The binder covers a mostly helical surface of the target, a PadR N-terminal domain-containing transcription regulator from Lactobacillales. The patch mixes tyrosines, glycines and prolines with charged side chains, and it extends into neighbouring loops.

Target sequence: MNNSQLLKGTLEGCVLAILNTKEVYGYELVYLLRQKGFNQVVGGTIYPLLQKLERQGCVTSIKRPSEDGPDRKYYTLTAKGQQQLAQFDKEWQTLTTIVADLLHTNQEEQE

The starting design is an antibody Fv: VH: QVQLQQSGTELVMPGASVKMSCKASGYSIKYYEMHWVKQRPGQGLEWIGSIYLEEDSISHNEKFKGKATLTVDESSSTAYMQLSSLTSEDSAVYFCSRYDPDEGFAEYWGQGTSVTVSS VL: DIVLTQSPAILSVSPGERVSFSCRASQNIINTLHWYQQRTNESPRLIIKYAKTLASGIPSRFSGSGSGTDFTLSINSVESEDIADYYCQQYYILPMTFGGGTKLELK

Structure prediction before any mutation:
Amino acid sequence: MNNSQLLKGTLEGCVLAILNTKEVYGYELVYLLRQKGFNQVVGGTIYPLLQKLERQGCVTSIKRPSEDGPDRKYYTLTAKGQQQLAQFDKEWQTLTTIVADLLHTNQEEQE
Amino acid sequence: QVQLQQSGTELVMPGASVKMSCKASGYSIKYYEMHWVKQRPGQGLEWIGSIYLEEDSISHNEKFKGKATLTVDESSSTAYMQLSSLTSEDSAVYFCSRYDPDEGFAEYWGQGTSVTVSS
Amino acid sequence: DIVLTQSPAILSVSPGERVSFSCRASQNIINTLHWYQQRTNESPRLIIKYAKTLASGIPSRFSGSGSGTDFTLSINSVESEDIADYYCQQYYILPMTFGGGTKLELK
């Protein structure tokens, strides 16, 4: 996923989806996204999204102490965040249906 | 209090290797990314790569894959970069810098290690 | 790779003048753009993080603006200590890249 506009449009939904399953810290999100195939993602990819989501009330964060490392901010999804995820899921299904239909039309014309 | 102290100037022959160090103090080297940056005389900054011990992660600029090898010795709190098969193009100042893996900017830089490859 | 294009290559100004440095990214990087100052024979020094936020210890005459692809560093009244090279840098996605730099000099 190398197109920055497409990455921006889908990455927020992916972050909400991960947070819907567990509490994570910033680089843990990076790790999980890279495991799914977002190979170019780094902390600077995710940090602006998390700040935006926290400003909007879609996530909350707490600092937790570490045994011998820095304290880390852990993020969790709020009820508003769950509503945002549900809306993204709905919009994504609509978009993918439209795009798939148009691509299928192209295949039929070429056959 | 955070300091990055780099090893001294290297004068080396073409075809040789050089290994330079970046000693970190004032923090635990395990929990931050250590980056390396090249600057040729009168030129701009070029990213070489990074190493992050906590996630066992190494990233390279493709231009430096095979040229630069990055390691960290946690017990001595020291990052290393080895440059192999040196040519005159490798003559430069090399900086180490510490990046927060969550925020991704470099507030702390080493003083630089000058490498000169004799012709 | 994200290409950062800095312009102009050289800025010549008199002390007290306002100056602006331009950095254009080849892709949308939101606000993940940082500015560094490098004086002759020194290490780079962080001036601005995330397009607009002053780094610790940086004089208030420095400011940053922009988002997406177009970014500006400004000095509202240049002082002699500001003579340096200035670099923009992105770490929005791998690989990390720097702009080519802008040299600030006095007339």
């Amino acid at each position: 996923m190398n197109n920055s506009q497409l990455l921006k449009g889908t990455l927020e939904g992916c972050v909400l989806a991960i947070l819907n399953t567990k509490e994570v810290y910033g680089y843990e999100l990076v790790y999980l996204l890279r495991q799914k195939g977002f190979n170019q993602v780094v902390g600077g990819t995710i940090y602006p999204l998390l700040q935006k989501l926290e400003r909007q009330g879609c996530v909350t964060s707490i600092k937790r102490p570490s045994e011998d490392g820095p304290d880390r901010k852990y993020y969790t999804l709020t009820a508003k965040g769950q509503q945002q995820l549900a809306q993204f899921d709905k919009e994504w299904q609509t978009l993918t249906t439209i795009v798939a239909d148009l691509l299928h039309t192209n295949q039929e014309e070429q056959e | 209090q955070v300091q990055l102290q780099q090893s001294g100037t290297e004068l080396v022959m073409p075809g040789a290797s050089v290994k330079m160090s970046c000693k970190a103090s004032g923090y635990s080297i395990k929990y931050y990314e250590m980056h390396w940056v090249k600057q040729r005389p009168g030129q701009g900054l070029e990213w070489i790569g990074s190493i992050y011990l906590e996630e066992d992660s190494i990233s390279h600029n493709e231009k430096f894959k095979g040229k630069a090898t990055l390691t960290v010795d946690e017990s001595s709190s020291t990052a290393y970069m080895q440059l192999s098969s040196l040519t005159s193009e490798d003559s430069a100042v090399y900086f180490c810098s510490r990046y927060d893996p969550d925020e991704g900017f470099a507030e702390y830089w080493g003083q630089g290690t000058s490498v000169t490859v004799s012709s | 790779d994200i290409v950062l294009t800095q312009s102009p290559a050289i800025l010549s100004v008199s002390p007290g003048e306002r100056v602006s440095f331009s950095c254009r990214a080849s892709q949308n990087i939101i606000n993940t753009l940082h500015w560094y100052q490098q004086r002759t024979n020194e290490s780079p020094r962080l001036i601005i993080k995330y397009a607009k936020t002053l780094a610790s210890g940086i004089p208030s005459r420095f400011s940053g603006s922009g988002s997406g692809t177009d970014f500006t560093l400004s000095i509202n009244s240049v002082e002699s200590e500001d003579i340096a090279d200035y670099y923009c840098q992105q770490y929005y996605i791998l690989p990390m890249t720097f702009g080519g730099g802008t040299k600030l000099e006095l007339k």

Every structure and binding outcome here is computed, and nothing has been measured. H: and L: mark the binder's heavy and light chains, while residues without a prefix belong to the target. Numbering is sequential along each chain and follows no antibody scheme. Each round mutates the parent, meaning the best design so far, and is judged against it.

Round 1. Were the binder to carry H:E55I, how would it fare relative to the parent?

Prediction: Likely better. In CDR-H2, the glutamate hydrogen-bonds to Y25 and lies against Y27. Isoleucine gives up that bond but touches both Y27 and Y31, suggesting that these rings suit a nonpolar neighbour. H:E55I is carried forward.

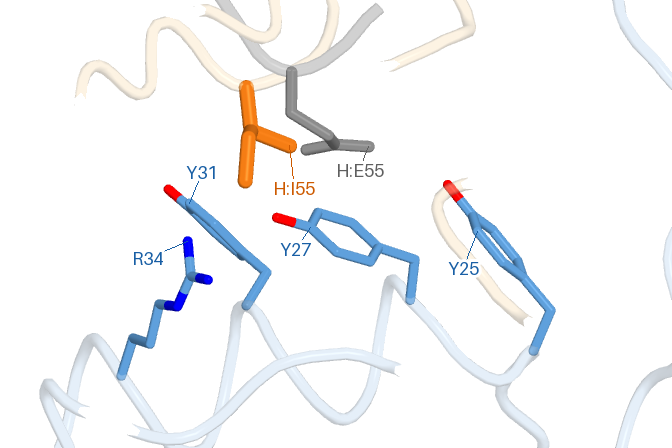
H:E55I beside Y25, Y27, Y31 and R34, with the old side chain gray, the new one orange and target residues blue. Dashes in these pictures mark polar contacts in a single prediction; some don't hold up in repeat predictions, and the text doesn't count them.

Round 2. Should I prioritize L:Y91I when choosing which binders to make?

Prediction: No, deprioritize it; computed binding falls. This CDR-L3 position trades contact with V42 for G44. Despite added packing elsewhere, hydrogen bonds to the target's backbone disappear at H:D102, L:T32 and L:Y92, so the tyrosine may help seat the surrounding loops.

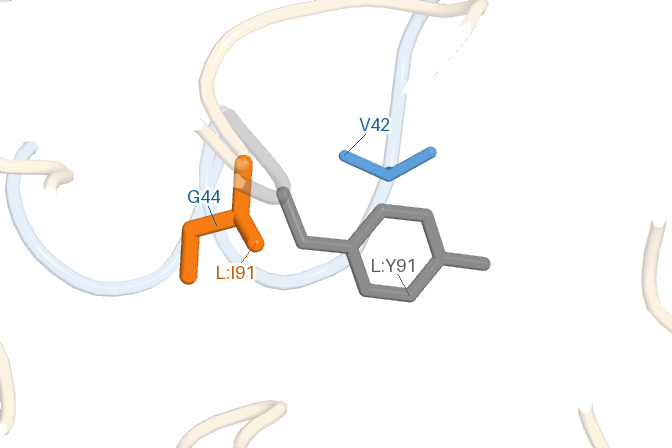
L:Y91I with V42 and G44.

Round 3. Does the binder bind the target better with H:P101L, H:E103K and L:I30V?

Prediction: No, far worse. In CDR-H3, leucine keeps the proline's contact with Y27, but lysine loses the glutamate's contact with Y47. In CDR-L1, valine loses a faint touch on P48. H:D102 and L:T32 also lose their hydrogen bonds to the target's backbone, and L:Y50 leaves Y47. No single mutation can be blamed.

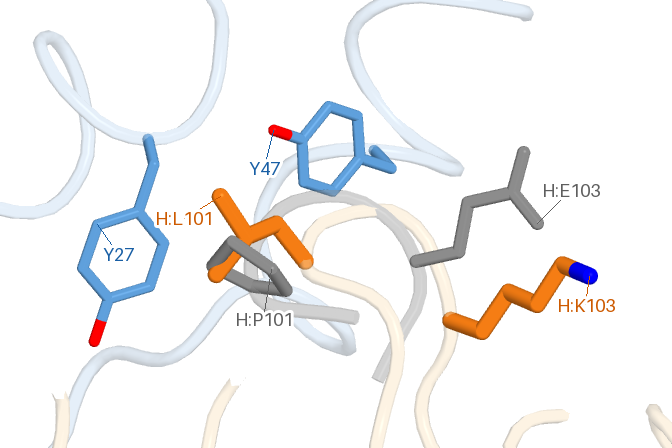
H:P101L and H:E103K with Y27 and Y47.

Round 4. True or false: a variant with only H:P101L and H:E103K would outperform the parent.

Prediction: False, it would underperform by a wide margin. Leucine reaches both Y27 and Y47, but lysine finds no stable partner, and the hydrogen bonds to the backbones of Y27 and G44 vanish again. In this parent, the CDR-H3 pair is damaging even without L:I30V.

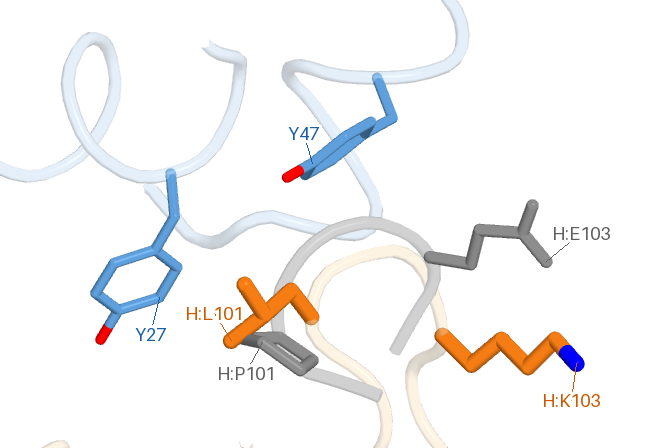
H:P101L and H:E103K beside Y27 and Y47.

Round 5. Would H:Y31F help or hurt the interaction with the target?

Prediction: Neither, really. Removing the hydroxyl from this CDR-H1 tyrosine costs a hydrogen bond to D68, but the ring still lies along D68, G69 and P70. That bond appears dispensable. The parent stays as it is.

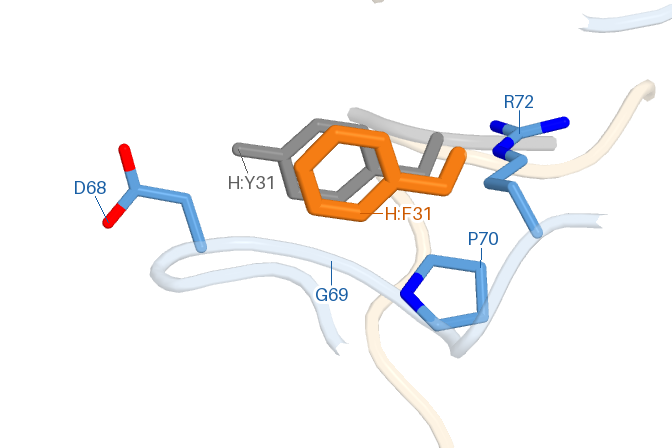
H:Y31F with D68, G69, P70 and R72.

Round 6. Does the variant with H:Y32F and H:S57W still hold onto the target as well as before?

Prediction: Yes, just as well. H:F32 in CDR-H1 settles against P70, which the tyrosine only grazes. In CDR-H2, tryptophan swaps the serine's hydrogen bond to R34 for packing against Y27, Y31 and R34. The added contact brings no net gain, and neither mutation is kept.

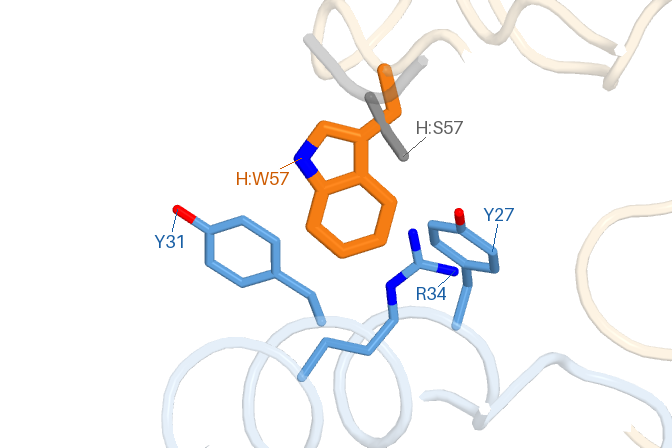
H:S57W with Y27, Y31 and R34.

Round 7. Were the binder to carry H:S57D and L:M96S, how would it compare with the parent?

Prediction: Likely better. Aspartate turns the hydrogen bond to R34 into a salt bridge, while L:96 in CDR-L3 has no lasting target contact before or after. Pairing the arginine's positive charge is the plausible cause, though neither mutation is tested alone. Nearby, H:Y32 and H:P101 meet P70, and H:E33 packs against Y27 as H:P101 and H:D102 release it. Both mutations are carried forward.

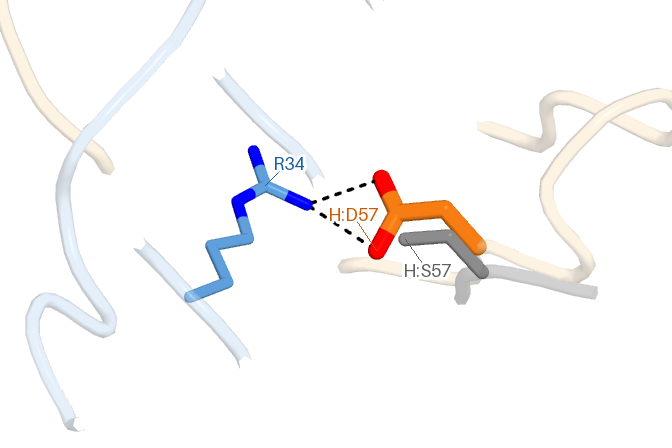
H:S57D with R34.

Round 8. Should I prioritize a binder with H:S59E and L:Y92T?

Prediction: No; expected binding falls sharply. In the parent, H:S59 in CDR-H2 just brushes R34, while L:Y92 in CDR-L3 rests against T45 and hydrogen-bonds to it through its own backbone. The variant cannot be placed reliably on the target, so its contacts cannot explain the loss.

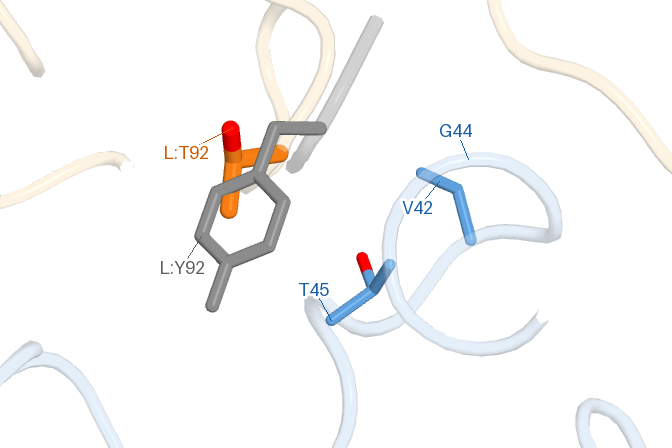
L:Y92T with V42, G44 and T45.

Round 9. Does the binder bind the target better with H:Y31T?

Prediction: No, worse. Threonine still touches D68 and G69 but loses the hydrogen bond to D68 and the contact with P70. Since phenylalanine sheds the same bond harmlessly, the likely cost is the missing ring against P70. Aromatic faces often stack well with proline.

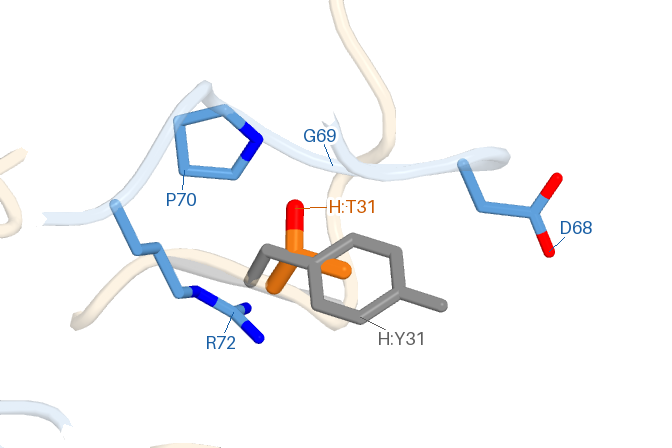
H:Y31T with D68, G69, P70 and R72.

Round 10. True or false: the L:Y50W variant would outperform the parent in binding the target.

Prediction: False, it would underperform. Either ring at this CDR-L2 position contacts Y47 and P48, so the local contacts do not explain the result. The bulkier tryptophan may disturb its neighbours: H:E103 loses Y47, H:E33 stops packing against Y27, and H:P101 shifts from P70 to Y27.

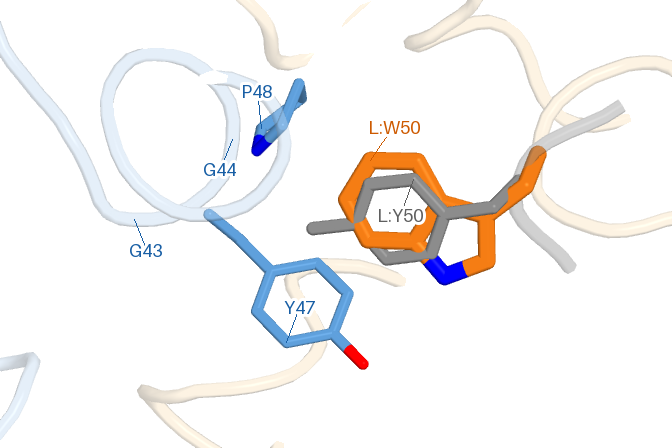
L:Y50W with G43, G44, Y47 and P48.

Round 11. Would L:I30V, L:Y92D and L:L94V together help or hurt the interaction?

Prediction: Hurt, and badly. L:V30 loses the isoleucine's contact with K8. L:D92 gains a salt bridge to K8 but gives up both packing and the backbone-to-backbone bond with T45. L:V94 keeps its bonds to Q40 but no longer reaches V42. The new charge pair apparently cannot offset the looser fit, though each mutation's share is unknown.

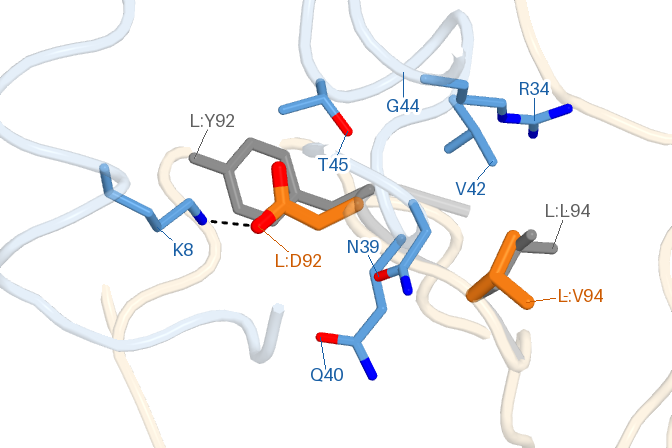
L:L94V and L:Y92D with K8, Q40, V42 and T45.

Round 12. Does the variant with H:D102R, L:Q27N and L:Y92T still hold onto the target as well as before?

Prediction: No, it holds on far less well. In the parent, H:D102 skims a patch that includes K63, R72 and K73, L:Q27 hydrogen-bonds to S4, and L:Y92 engages T45. No trustworthy arrangement emerges for the variant. Repulsion of arginine by that basic patch is one possibility, but L:Y92T is also suspect, being shared with round 8.

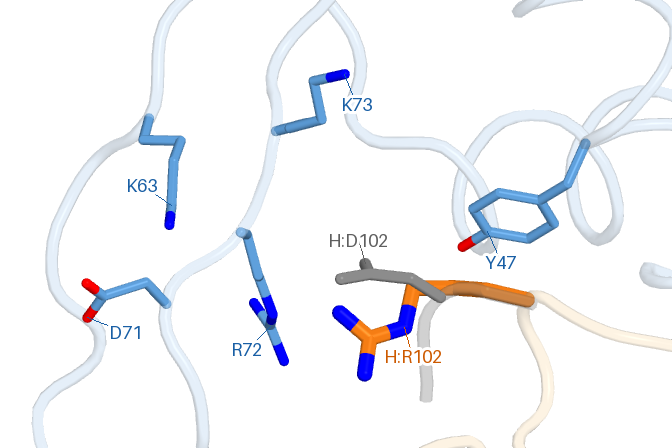
H:D102R with Y47, K63, D71, R72 and K73.

Round 13. Were the binder to carry L:I30D, how would it fare relative to the parent?

Prediction: Likely on par. Nonpolar contact with K8 becomes a salt bridge, and H:P101 loses P70. The charge pair may only repay the lost packing and the cost of shedding water. The mutation is not kept.

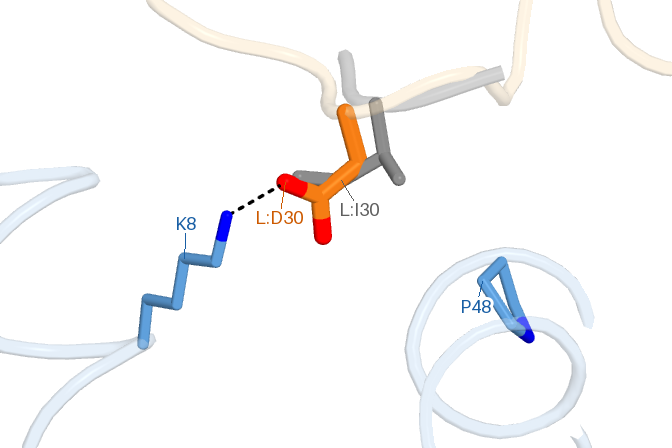
L:I30D with K8 and P48.

Round 14. Should I prioritize H:E33F, L:Y50M and L:I93T as a set?

Prediction: No, deprioritize it; modelled binding drops steeply. H:F33 in CDR-H1 stays against Y27 but cannot make the glutamate's hydrogen bond. L:M50 loses Y47 and P48, and L:T93 only grazes Q40, where isoleucine sits snugly. Any of these losses may contribute, and a new hydrogen bond from H:S59 to R34 does not rescue the variant.

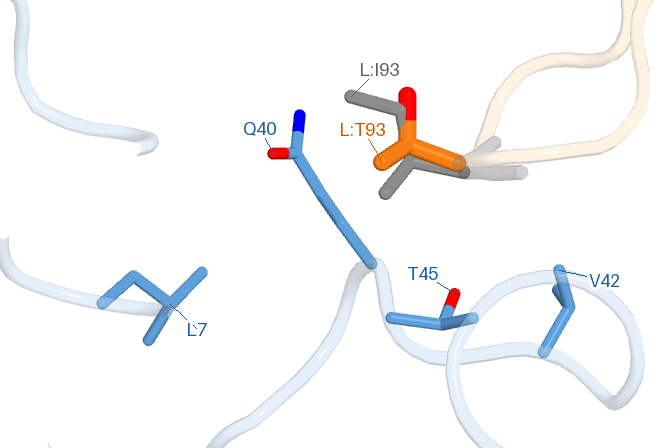
L:I93T with L7, Q40, V42 and T45.

Round 15. Does the current parent bind the target better with H:P101L, H:E103K and L:I30V?

Prediction: Yes, better. H:L101 keeps contact with P70 and H:K103 with Y47, while L:V30 leaves K8 and brushes P48. These contacts do not explain the gain. The same mutations fare far worse in round 3, whose parent differs only in lacking H:S57D and L:M96S. That pair may reseat CDR-H3 so that it accommodates the new side chains. All three mutations are carried forward.

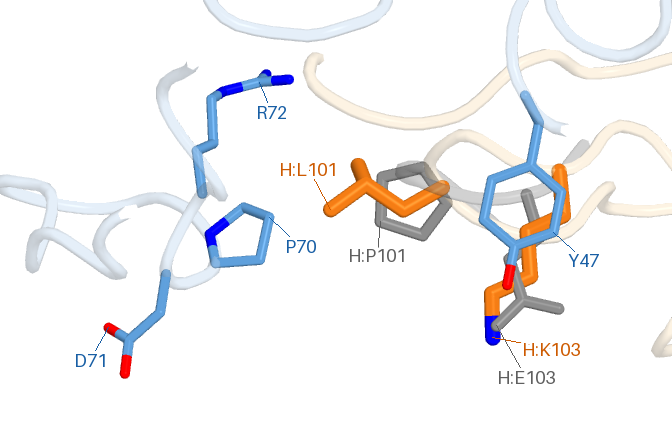
H:P101L and H:E103K with Y47, P70, D71 and R72.

The best design overall combines H:E55I, H:S57D, H:P101L, H:E103K, L:I30V and L:M96S. It is predicted to bind far better than the starting design, with a confidently modelled interface.

Final sequence: VH: QVQLQQSGTELVMPGASVKMSCKASGYSIKYYEMHWVKQRPGQGLEWIGSIYLEIDDISHNEKFKGKATLTVDESSSTAYMQLSSLTSEDSAVYFCSRYDLDKGFAEYWGQGTSVTVSS VL: DIVLTQSPAILSVSPGERVSFSCRASQNIVNTLHWYQQRTNESPRLIIKYAKTLASGIPSRFSGSGSGTDFTLSINSVESEDIADYYCQQYYILPSTFGGGTKLELK

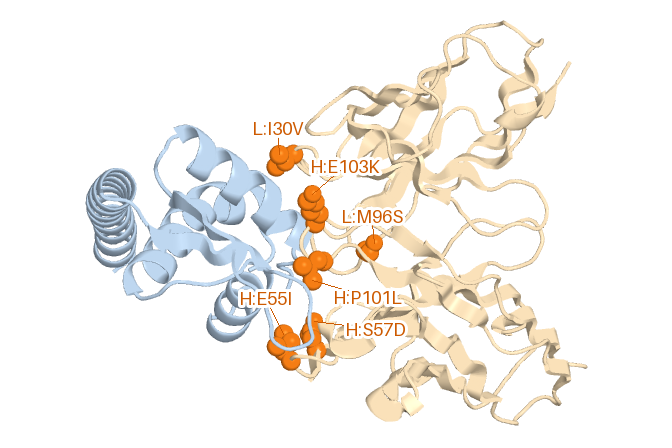
The whole final complex, with the target pale blue, the binder pale orange and side chains that differ from the start as orange spheres.

On the heavy chain, the predictions favor an aromatic ring at H:31 against P70, a nonpolar side chain at H:55 against Y27 and Y31, and probably an acid at H:57 facing R34. H:E54 pairs with R72 but is never varied. H:L101 and H:K103 are favored only in combination with L:I30V, H:S57D and L:M96S, so a rejected set can deserve another try once the parent changes.

On the light chain, the predictions favor tyrosine at L:50 against Y47 and P48, and at L:91 against V42. They also favor leaving L:Y92, L:I93 and L:L94 in place along Q40, V42 and T45, although that evidence comes only from combined mutations. They argue against removing the ring at H:31, enlarging L:50 or shrinking these CDR-L3 contact residues, and they show no net reward for trading close packing for a salt bridge to K8.